Side-chain choices in a minibinder against haloacid dehalogenase

An arginine stands out at this site on haloacid dehalogenase, a positive charge on a loop amid aspartates and glutamates. Elsewhere on the same face, a proline and a leucine form a nonpolar patch.

Target sequence: MQYLALACDYDGTLARDGVVSPQTIDALERLRASGRKLILVTGRLLEDLQETFPRLDLFTSVVAENGALVYRPADATEQLLGEAPPRQFIQALQKRGVTPLSTGRVIVASLHPHETTIVDVINKLGLERQVIFNKEAVMVLPTGVNKGTGLAVALHQLKLSAHNVVGIGDAENDHSFLSLCAYAVAVANALPSLKEQADYTTKADHGDGVTELIEQLLANDS

Starting minibinder, 64 residues: LEEPVRSIIQFFQQQLKYRDWEDMKVKAAIAKSLKKAEDLFAAGDYARADKVLRDIMYEIYGVG

Folding the sequences together gives this model.
């Protein structure tokens, strides 16, 4: 058994329209029963993910806030990988009319067309923060924090080597964590640039694609 | 919570009205979810309206 863990994105990968099918849940359960670990890697706030997905118990670790938070469902422990956004930063964005504005424990997120305003405020306040883009999203994170660095922390806590990890994703912000994995997989609905990075593209979309990968692991990586 | 939620609804209403959409299925999905948020807002359920709007950000706009 070479692949000891599956690192999986949520929206657009495991989930379709926020929903994980019963067939996909069954596949996740079978992968766990094989002795392999599941790691979720998402841009969502932890609290939003907990409201949306009732089976976080399947996951040994959850990387939330695009790499800024690591959560262990079994004992509800959390580790923040950055400081909270300064109140002055939030207030400046609000005064500049930035909406929607999502504030996590570490992440701040908004949408196009606010990127230039957000960058201007970061620079004016001299913050040690960077902007990460994904589709229409504009995500503000501490410099050097991304899905890849969050996954690296989760793997270290689990005493897992990246050489034993399969990753699966769909979008631009998944490049960082897929590049860490020994085997990188894109779902059929993934962006072309992610498929180009991937070692394999599934035939099925979303959770059906994740199920396809799980079946291959169970059959071929004994 | 009312004023932030109202502001987000207005943002998505403007997106649907003024943006040139390449993918009409995506536009239709946003419109459907936004209608749900508008109905919840009109009923005074700002917490659920906020959740629907956040899900648009995660599922369609790529914050997830």
């Amino acid at each position: 058994m070479q692949y000891l863990a599956l690192a999986c994105d949520y929206d657009g990968t495991l989930a379709r329209d926020g929903v994980v099918s019963p067939q996909t849940i069954d596949a996740l359960e079978r992968l766990r029963a094989s002795g392999r670990k599941l790691i979720l890697v998402t841009g969502r706030l932890l609290e939003d993910l907990q409201e949306t997905f009732p089976r976080l118990d399947l996951f040994t670790s959850v990387v939330a806030e695009n790499g800024a938070l690591v959560y262990r469902p079994a004992d509800a422990t959390e580790q923040l990988l950055g400081e909270a956004p300064p109140r002055q930063f939030i207030q400046a964005l609000q005064k500049r009319g930035v909406t929607p504005l999502s504030t996590g424990r570490v992440i701040v997120a908004s949408l196009h067309p606010h990127e230039t305003t957000i960058v201007d405020v970061i620079n004016k306040l001299g913050l040690e923060r960077q902007v990460i883009f994904n589709k229409e999203a504009v995500m503000v994170l501490p410099t050097g924090v991304n899905k890849g660095t969050g996954l690296a922390v989760a793997l270290h806590q689990l005493k897992l080597s990246a050489h034993n990890v399969v990753g699966i994703g769909d979008a631009e912000n998944d490049h960082s964590f897929l590049s860490l994995c020994a085997y990188a997989v894109a779902v059929a609905n993934a962006l072309p640039s992610l498929k180009e990075q991937a070692d394999y593209t599934t035939k099925a979309d979303h959770g059906d694609g994740v199920t396809e990968l799980i079946e291959q692991l169970l059959a071929n990586d004994s | 919570l009312e004023e932030p939620v109202r502001s987000i609804i207005q943002f998505f209403q403007q997106q649907l009205k003024y943006r040139d959409w390449e993918d009409m299925k995506v536009k239709a999905a946003i419109a459907k979810s936004l209608k749900k948020a508008e109905d919840l807002f009109a009923a005074g359920d700002y917490a659920r309206a906020d959740k629907v709007l956040r899900d648009i950000m995660y599922e369609i706009y790529g914050v997830g």

All structures and binding outcomes here come from computation, not measurement.

The binder's first helix lies against the target's Thr99, Pro100 and Leu111. Its third helix spans that patch and the region around target Arg44, and its tail reaches the loop near target Asn134. Each mutant is made from the current lead, initially the starting design, and a mutation is carried forward only if it improves on that lead.

Against the current lead, isoleucine in place of Phe11 is predicted to make a far poorer binder. The phenylalanine, on the first helix, rests on the target's Thr99, Pro100 and Leu111. Isoleucine only grazes Thr99 and Pro100, and binder Phe12 also loses Leu111. The shorter, branched side chain probably cannot cover the patch as the ring does.

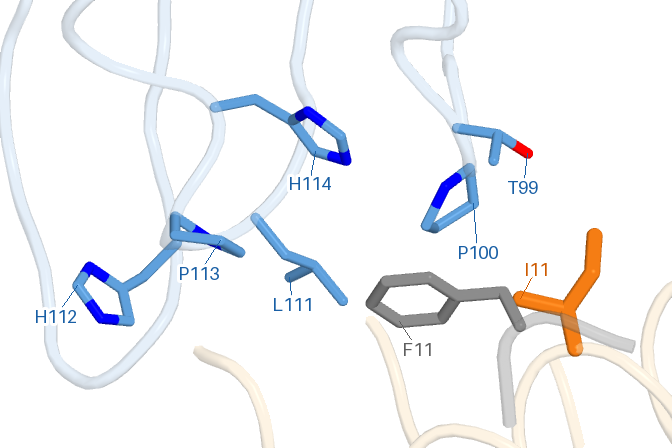
Isoleucine (orange) in place of Phe11 (gray), with target residues including Thr99, Pro100 and Leu111 in blue. Dashes in these pictures mark polar contacts in a single prediction; only those that persist from model to model count as bonds in the text.

The binder bearing histidine in place of Arg54 is predicted to outperform the current lead, and takes over from it. This third-helix position gives up salt bridges with the target's Asp48 and Glu51 to lean on and hydrogen bond with target Ser102. Exposed salt bridges often contribute little because water competes for the charges, so a compact polar contact may be worth more here.

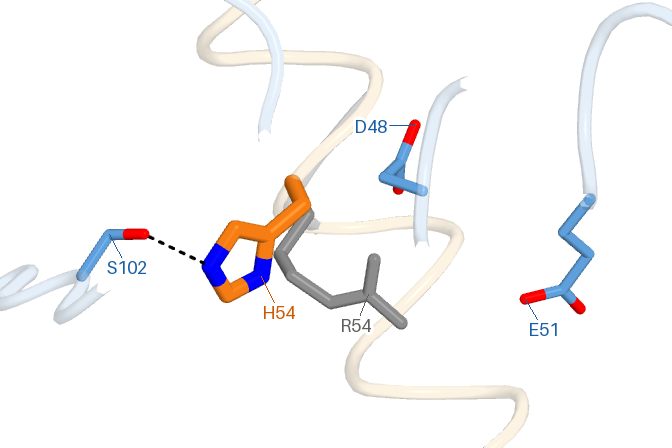
Histidine in place of Arg54, with target Asp48, Glu51 and Ser102.

Incorporating lysine in place of Tyr61 is expected to reduce affinity sharply. At the end of the third helix, tyrosine lies against the target's Leu111 and Glu136 while its backbone pairs with that of Glu136 and Ala137. The mutant cannot be placed reliably, so its contacts are unknown, but the ring may be what steadies that pairing.

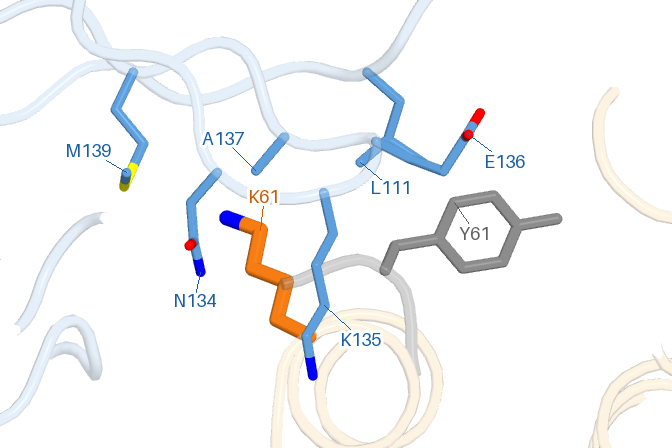
Lysine in place of Tyr61, overlaid on the earlier pose, with target Leu111, Glu136 and Ala137.

Compared with the current lead, threonine in place of Glu59 leaves predicted binding about the same. This third-helix glutamate forms a salt bridge with target Arg44 but also sits near the target's negative Asp11 and Asp17. Threonine simply touches Asp17, so the lost attraction and the relieved repulsion may roughly cancel.

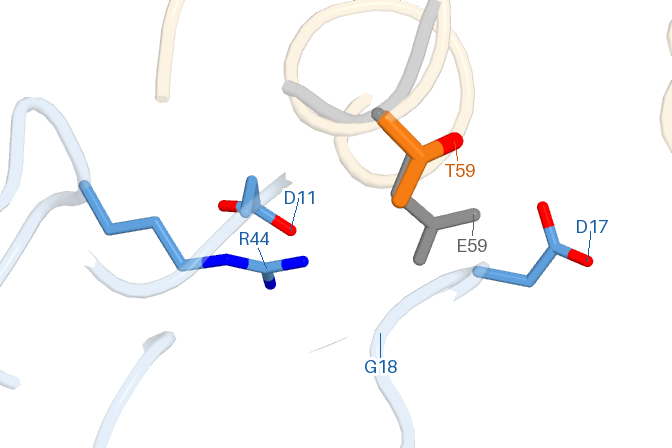
Threonine in place of Glu59, with target Asp11, Asp17, Gly18 and Arg44.

The mutant with serine in place of Gly62 is computed to fall far behind the current lead. This tail residue keeps its backbone hydrogen bond to target Asn134 and adds contact with Lys135, but binder Tyr61 loses its backbone bond to target Glu136. Glycine allows backbone shapes that other residues resist, and the tail may need one.

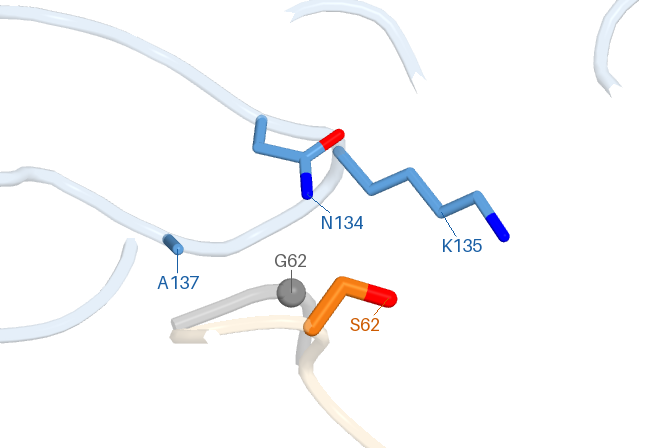
Serine in place of Gly62, with target Asn134, Lys135 and Ala137.

Putting lysine in place of Gly62 greatly lowers predicted affinity. Lysine retains the bond to target Asn134, adding a salt bridge to Asp170 and a hydrogen bond to the Asp11 backbone. However, binder Tyr61 again loses its bond to target Glu136, as does binder His54 with target Ser102. The new contacts apparently cannot repay the disturbance.

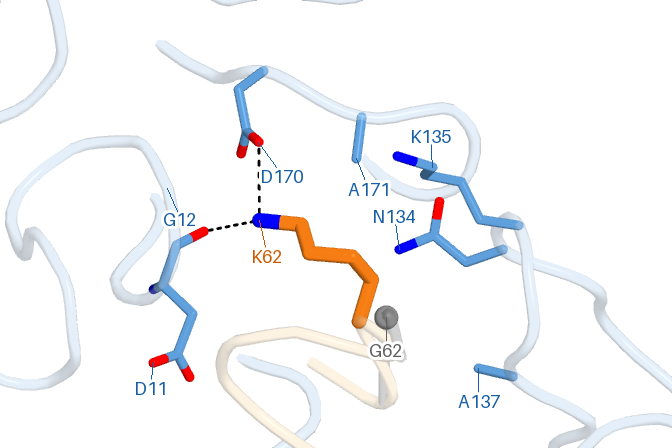
Lysine in place of Gly62, with target Asp11, Asn134 and Asp170.

Relative to the current lead, tyrosine in place of Arg19 is predicted to give a much poorer binder. The arginine reaches from a binder loop to form a salt bridge with target Glu136, which tyrosine merely brushes. A neutral ring seems a poor substitute for a flexible positive charge opposite this acid.

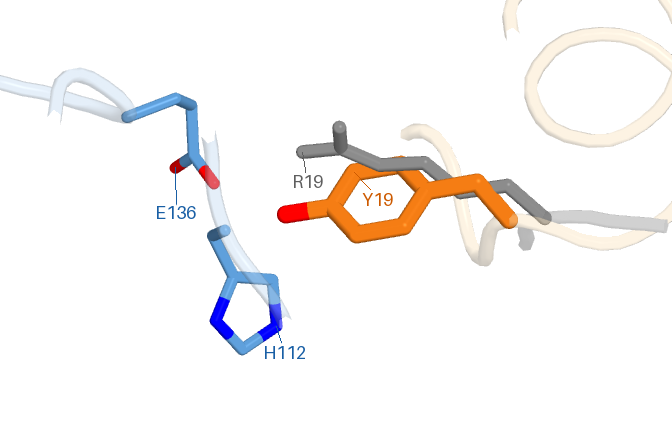
Tyrosine in place of Arg19, with target His112 and Glu136.

The binder carrying proline in place of Ser7 is expected to underperform the current lead. Serine's hydrogen bond to target Thr99 gives way to simple contact. Proline also lacks the backbone amide hydrogen that helices rely on, so some of the cost may be strain in the first helix.

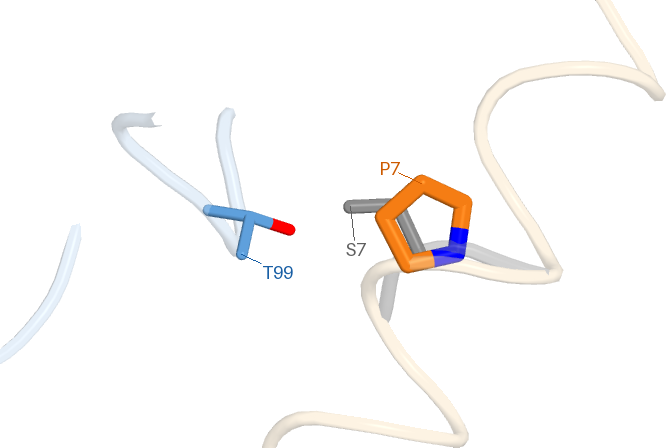
Proline in place of Ser7, with target Thr99.

Introducing histidine in place of Met57 is predicted to weaken binding severely. Methionine extends from the third helix onto the target's Pro100 and Leu111, whereas the mutant yields no trustworthy bound arrangement. A rigid, polar ring is plausibly ill suited to this greasy surface.

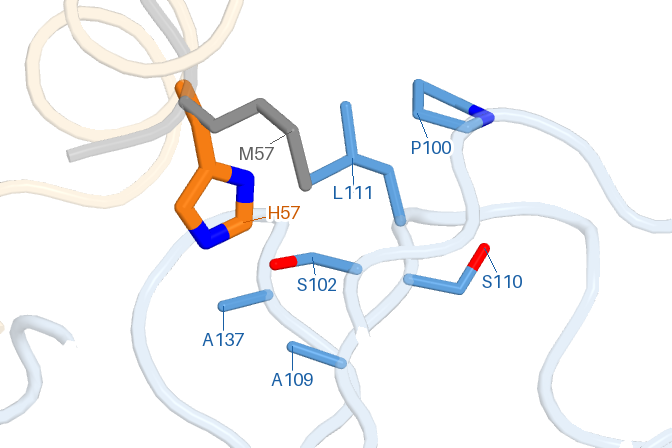
Histidine in place of Met57, overlaid on the earlier pose, with target Pro100, Ser102 and Leu111.

Against the current lead, tryptophan in place of Met57 also makes a far poorer binder in the model. It keeps methionine's partners and adds the target's Ser102, Ala109 and Ser110. Meanwhile, on the first helix, Ser7 loses its hydrogen bond to target Thr99, Ile8 leaves Pro100 and Phe12 leaves Leu111. The large ring may wedge that helix away, a reason to look beyond the mutated residue.

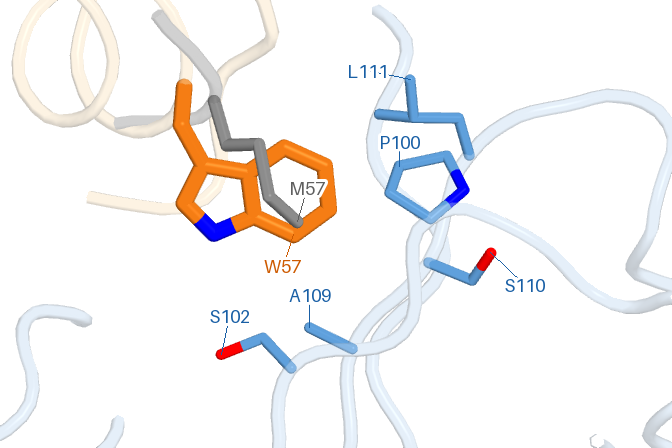
Tryptophan in place of Met57, with target Pro100, Ser102, Ala109, Ser110 and Leu111.

The binder bearing isoleucine in place of Glu59 is predicted to perform like the current lead. Isoleucine preserves contact with the target's Asp17 and Gly18 while shedding both the Arg44 salt bridge and the repulsion from nearby aspartates. As with threonine, removing the charge appears to cost little overall.

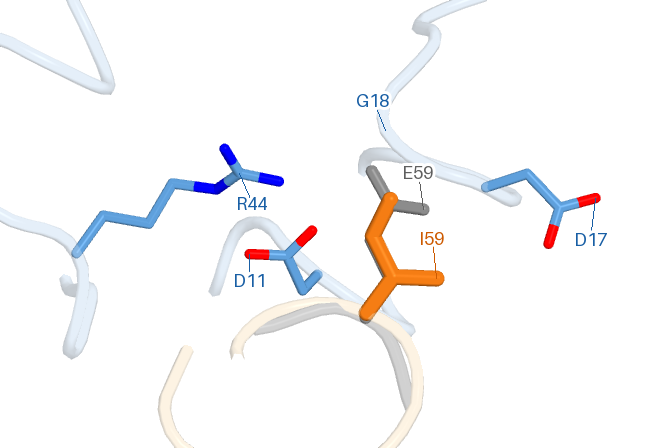
Isoleucine in place of Glu59, with target Asp11, Asp17, Gly18 and Arg44.

Incorporating leucine in place of Ile8 cuts computed affinity steeply. The isoleucine sits on target Pro100, and no dependable placement emerges for the mutant. These side chains differ only in branching, so the position may be sensitive to shape, though the contacts do not explain so large a loss.

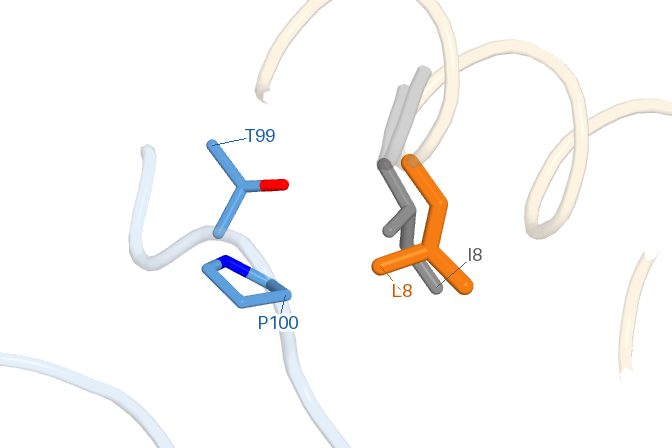
Leucine in place of Ile8, with target Thr99 and Pro100.

Set against the current lead, alanine in place of Arg19 is predicted to yield a poorer binder. The salt bridge to target Glu136 disappears, and alanine finds no lasting contact. Both replacements here point to the value of the charge, and tyrosine's larger penalty may reflect awkward bulk as well.

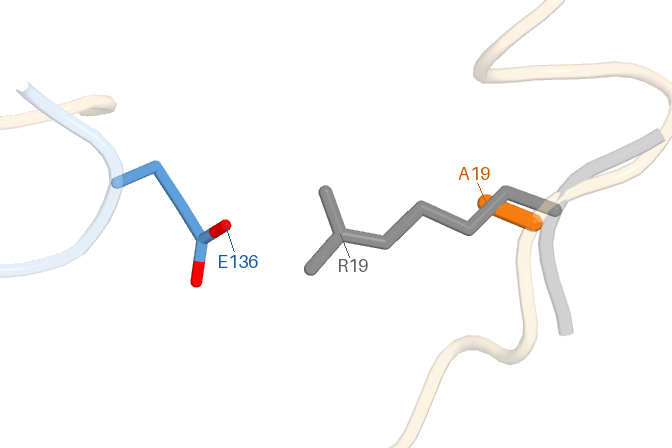
Alanine in place of Arg19, with target Glu136.

The mutant with tyrosine in place of Glu59 is expected to trail the current lead by a wide margin. Like threonine, it loses the bridge to target Arg44 and touches only Asp17. This time, though, binder Lys51 stops resting on target Asp48, and binder His54 loses its hydrogen bond to target Ser102. The bulky ring may shift the third helix.

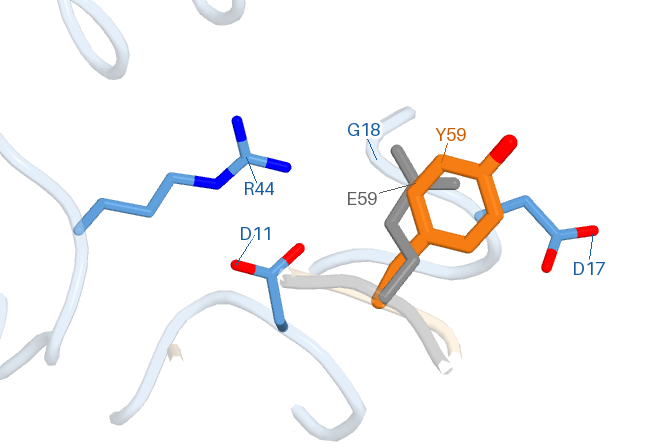
Tyrosine in place of Glu59, with target Asp11, Asp17, Gly18 and Arg44.

Introducing alanine in place of Ile8 is predicted to boost affinity, and this mutant, which retains His54, becomes the current lead. Alanine still touches target Pro100, and its backbone now hydrogen bonds to Thr99. Binder Ser7 trades its own bond to Thr99 for close contact, while binder Met57 reaches target Ser102. A smaller side chain probably lets the helix settle closer.

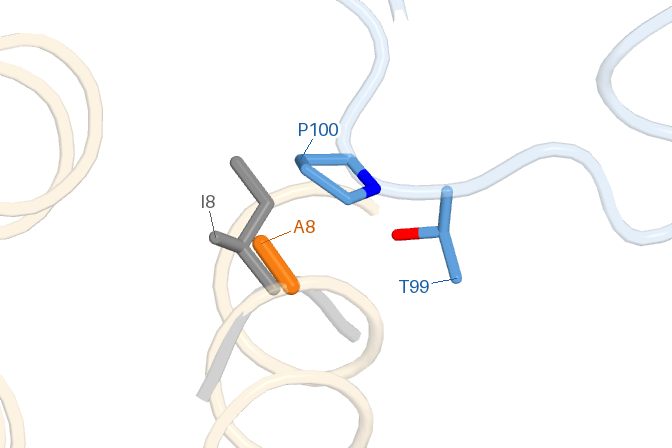
Alanine in place of Ile8, with target Thr99 and Pro100.

Against this new lead, glutamate in place of Lys51 is predicted to leave a far poorer binder. The third-helix lysine forms a salt bridge with the target's Asp48, touches Glu51 and hydrogen bonds to Thr52, despite lying near Arg44. Glutamate forfeits these contacts and puts a negative charge beside target Glu51, which likely repels it.

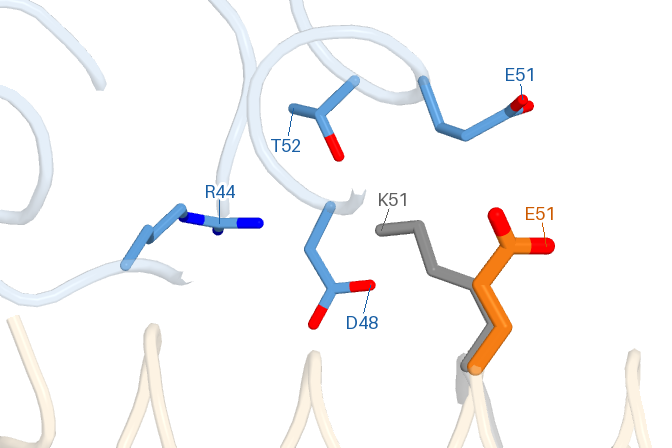
Glutamate in place of Lys51, with target Arg44, Asp48, Glu51 and Thr52.

The binder bearing lysine in place of Tyr61, now alongside Ala8, is again predicted to fall far short of the current lead. Where tyrosine had rested on the target's Leu111 and Glu136, lysine gives no credible model of the complex. The change in the first helix does not seem to ease the need for this ring.

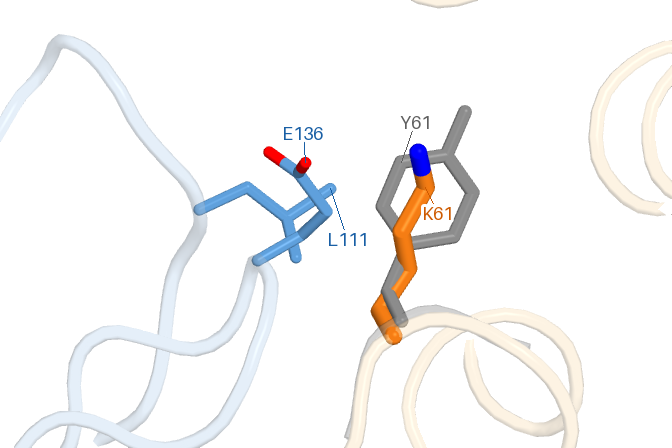
Lysine in place of Tyr61, with target Leu111 and Glu136.

The best design of the series carries histidine in place of Arg54 and alanine in place of Ile8. It is predicted to bind far better than the start, and its interface is modelled with confidence.

Final sequence: LEEPVRSAIQFFQQQLKYRDWEDMKVKAAIAKSLKKAEDLFAAGDYARADKVLHDIMYEIYGVG

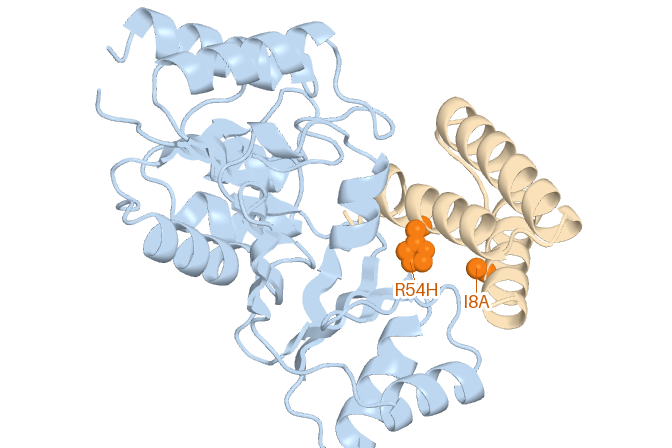
The final complex, with the target pale blue, the binder pale orange and the changed side chains, Ala8 and His54, as orange spheres.

The predictions favor a binder that covers the target's Pro100 and Leu111 with well-fitted, largely nonpolar side chains: aromatic rings at binder positions 11 and 61, flexible methionine at 57 and a small alanine at 8. Glycine is preferred at 62, where it appears to preserve the neighboring backbone pairing. Around this core, they favor histidine at 54 facing target Ser102, and positive side chains at 19 and 51 facing target Glu136 and Asp48. Position 59 accepts glutamate, threonine or isoleucine.

They argue against proline at binder position 7, leucine at 8, histidine or tryptophan at 57, tyrosine at 59, giving up the rings at 11 or 61, adding a side chain at 62, removing the charge at 19 and reversing it at 51.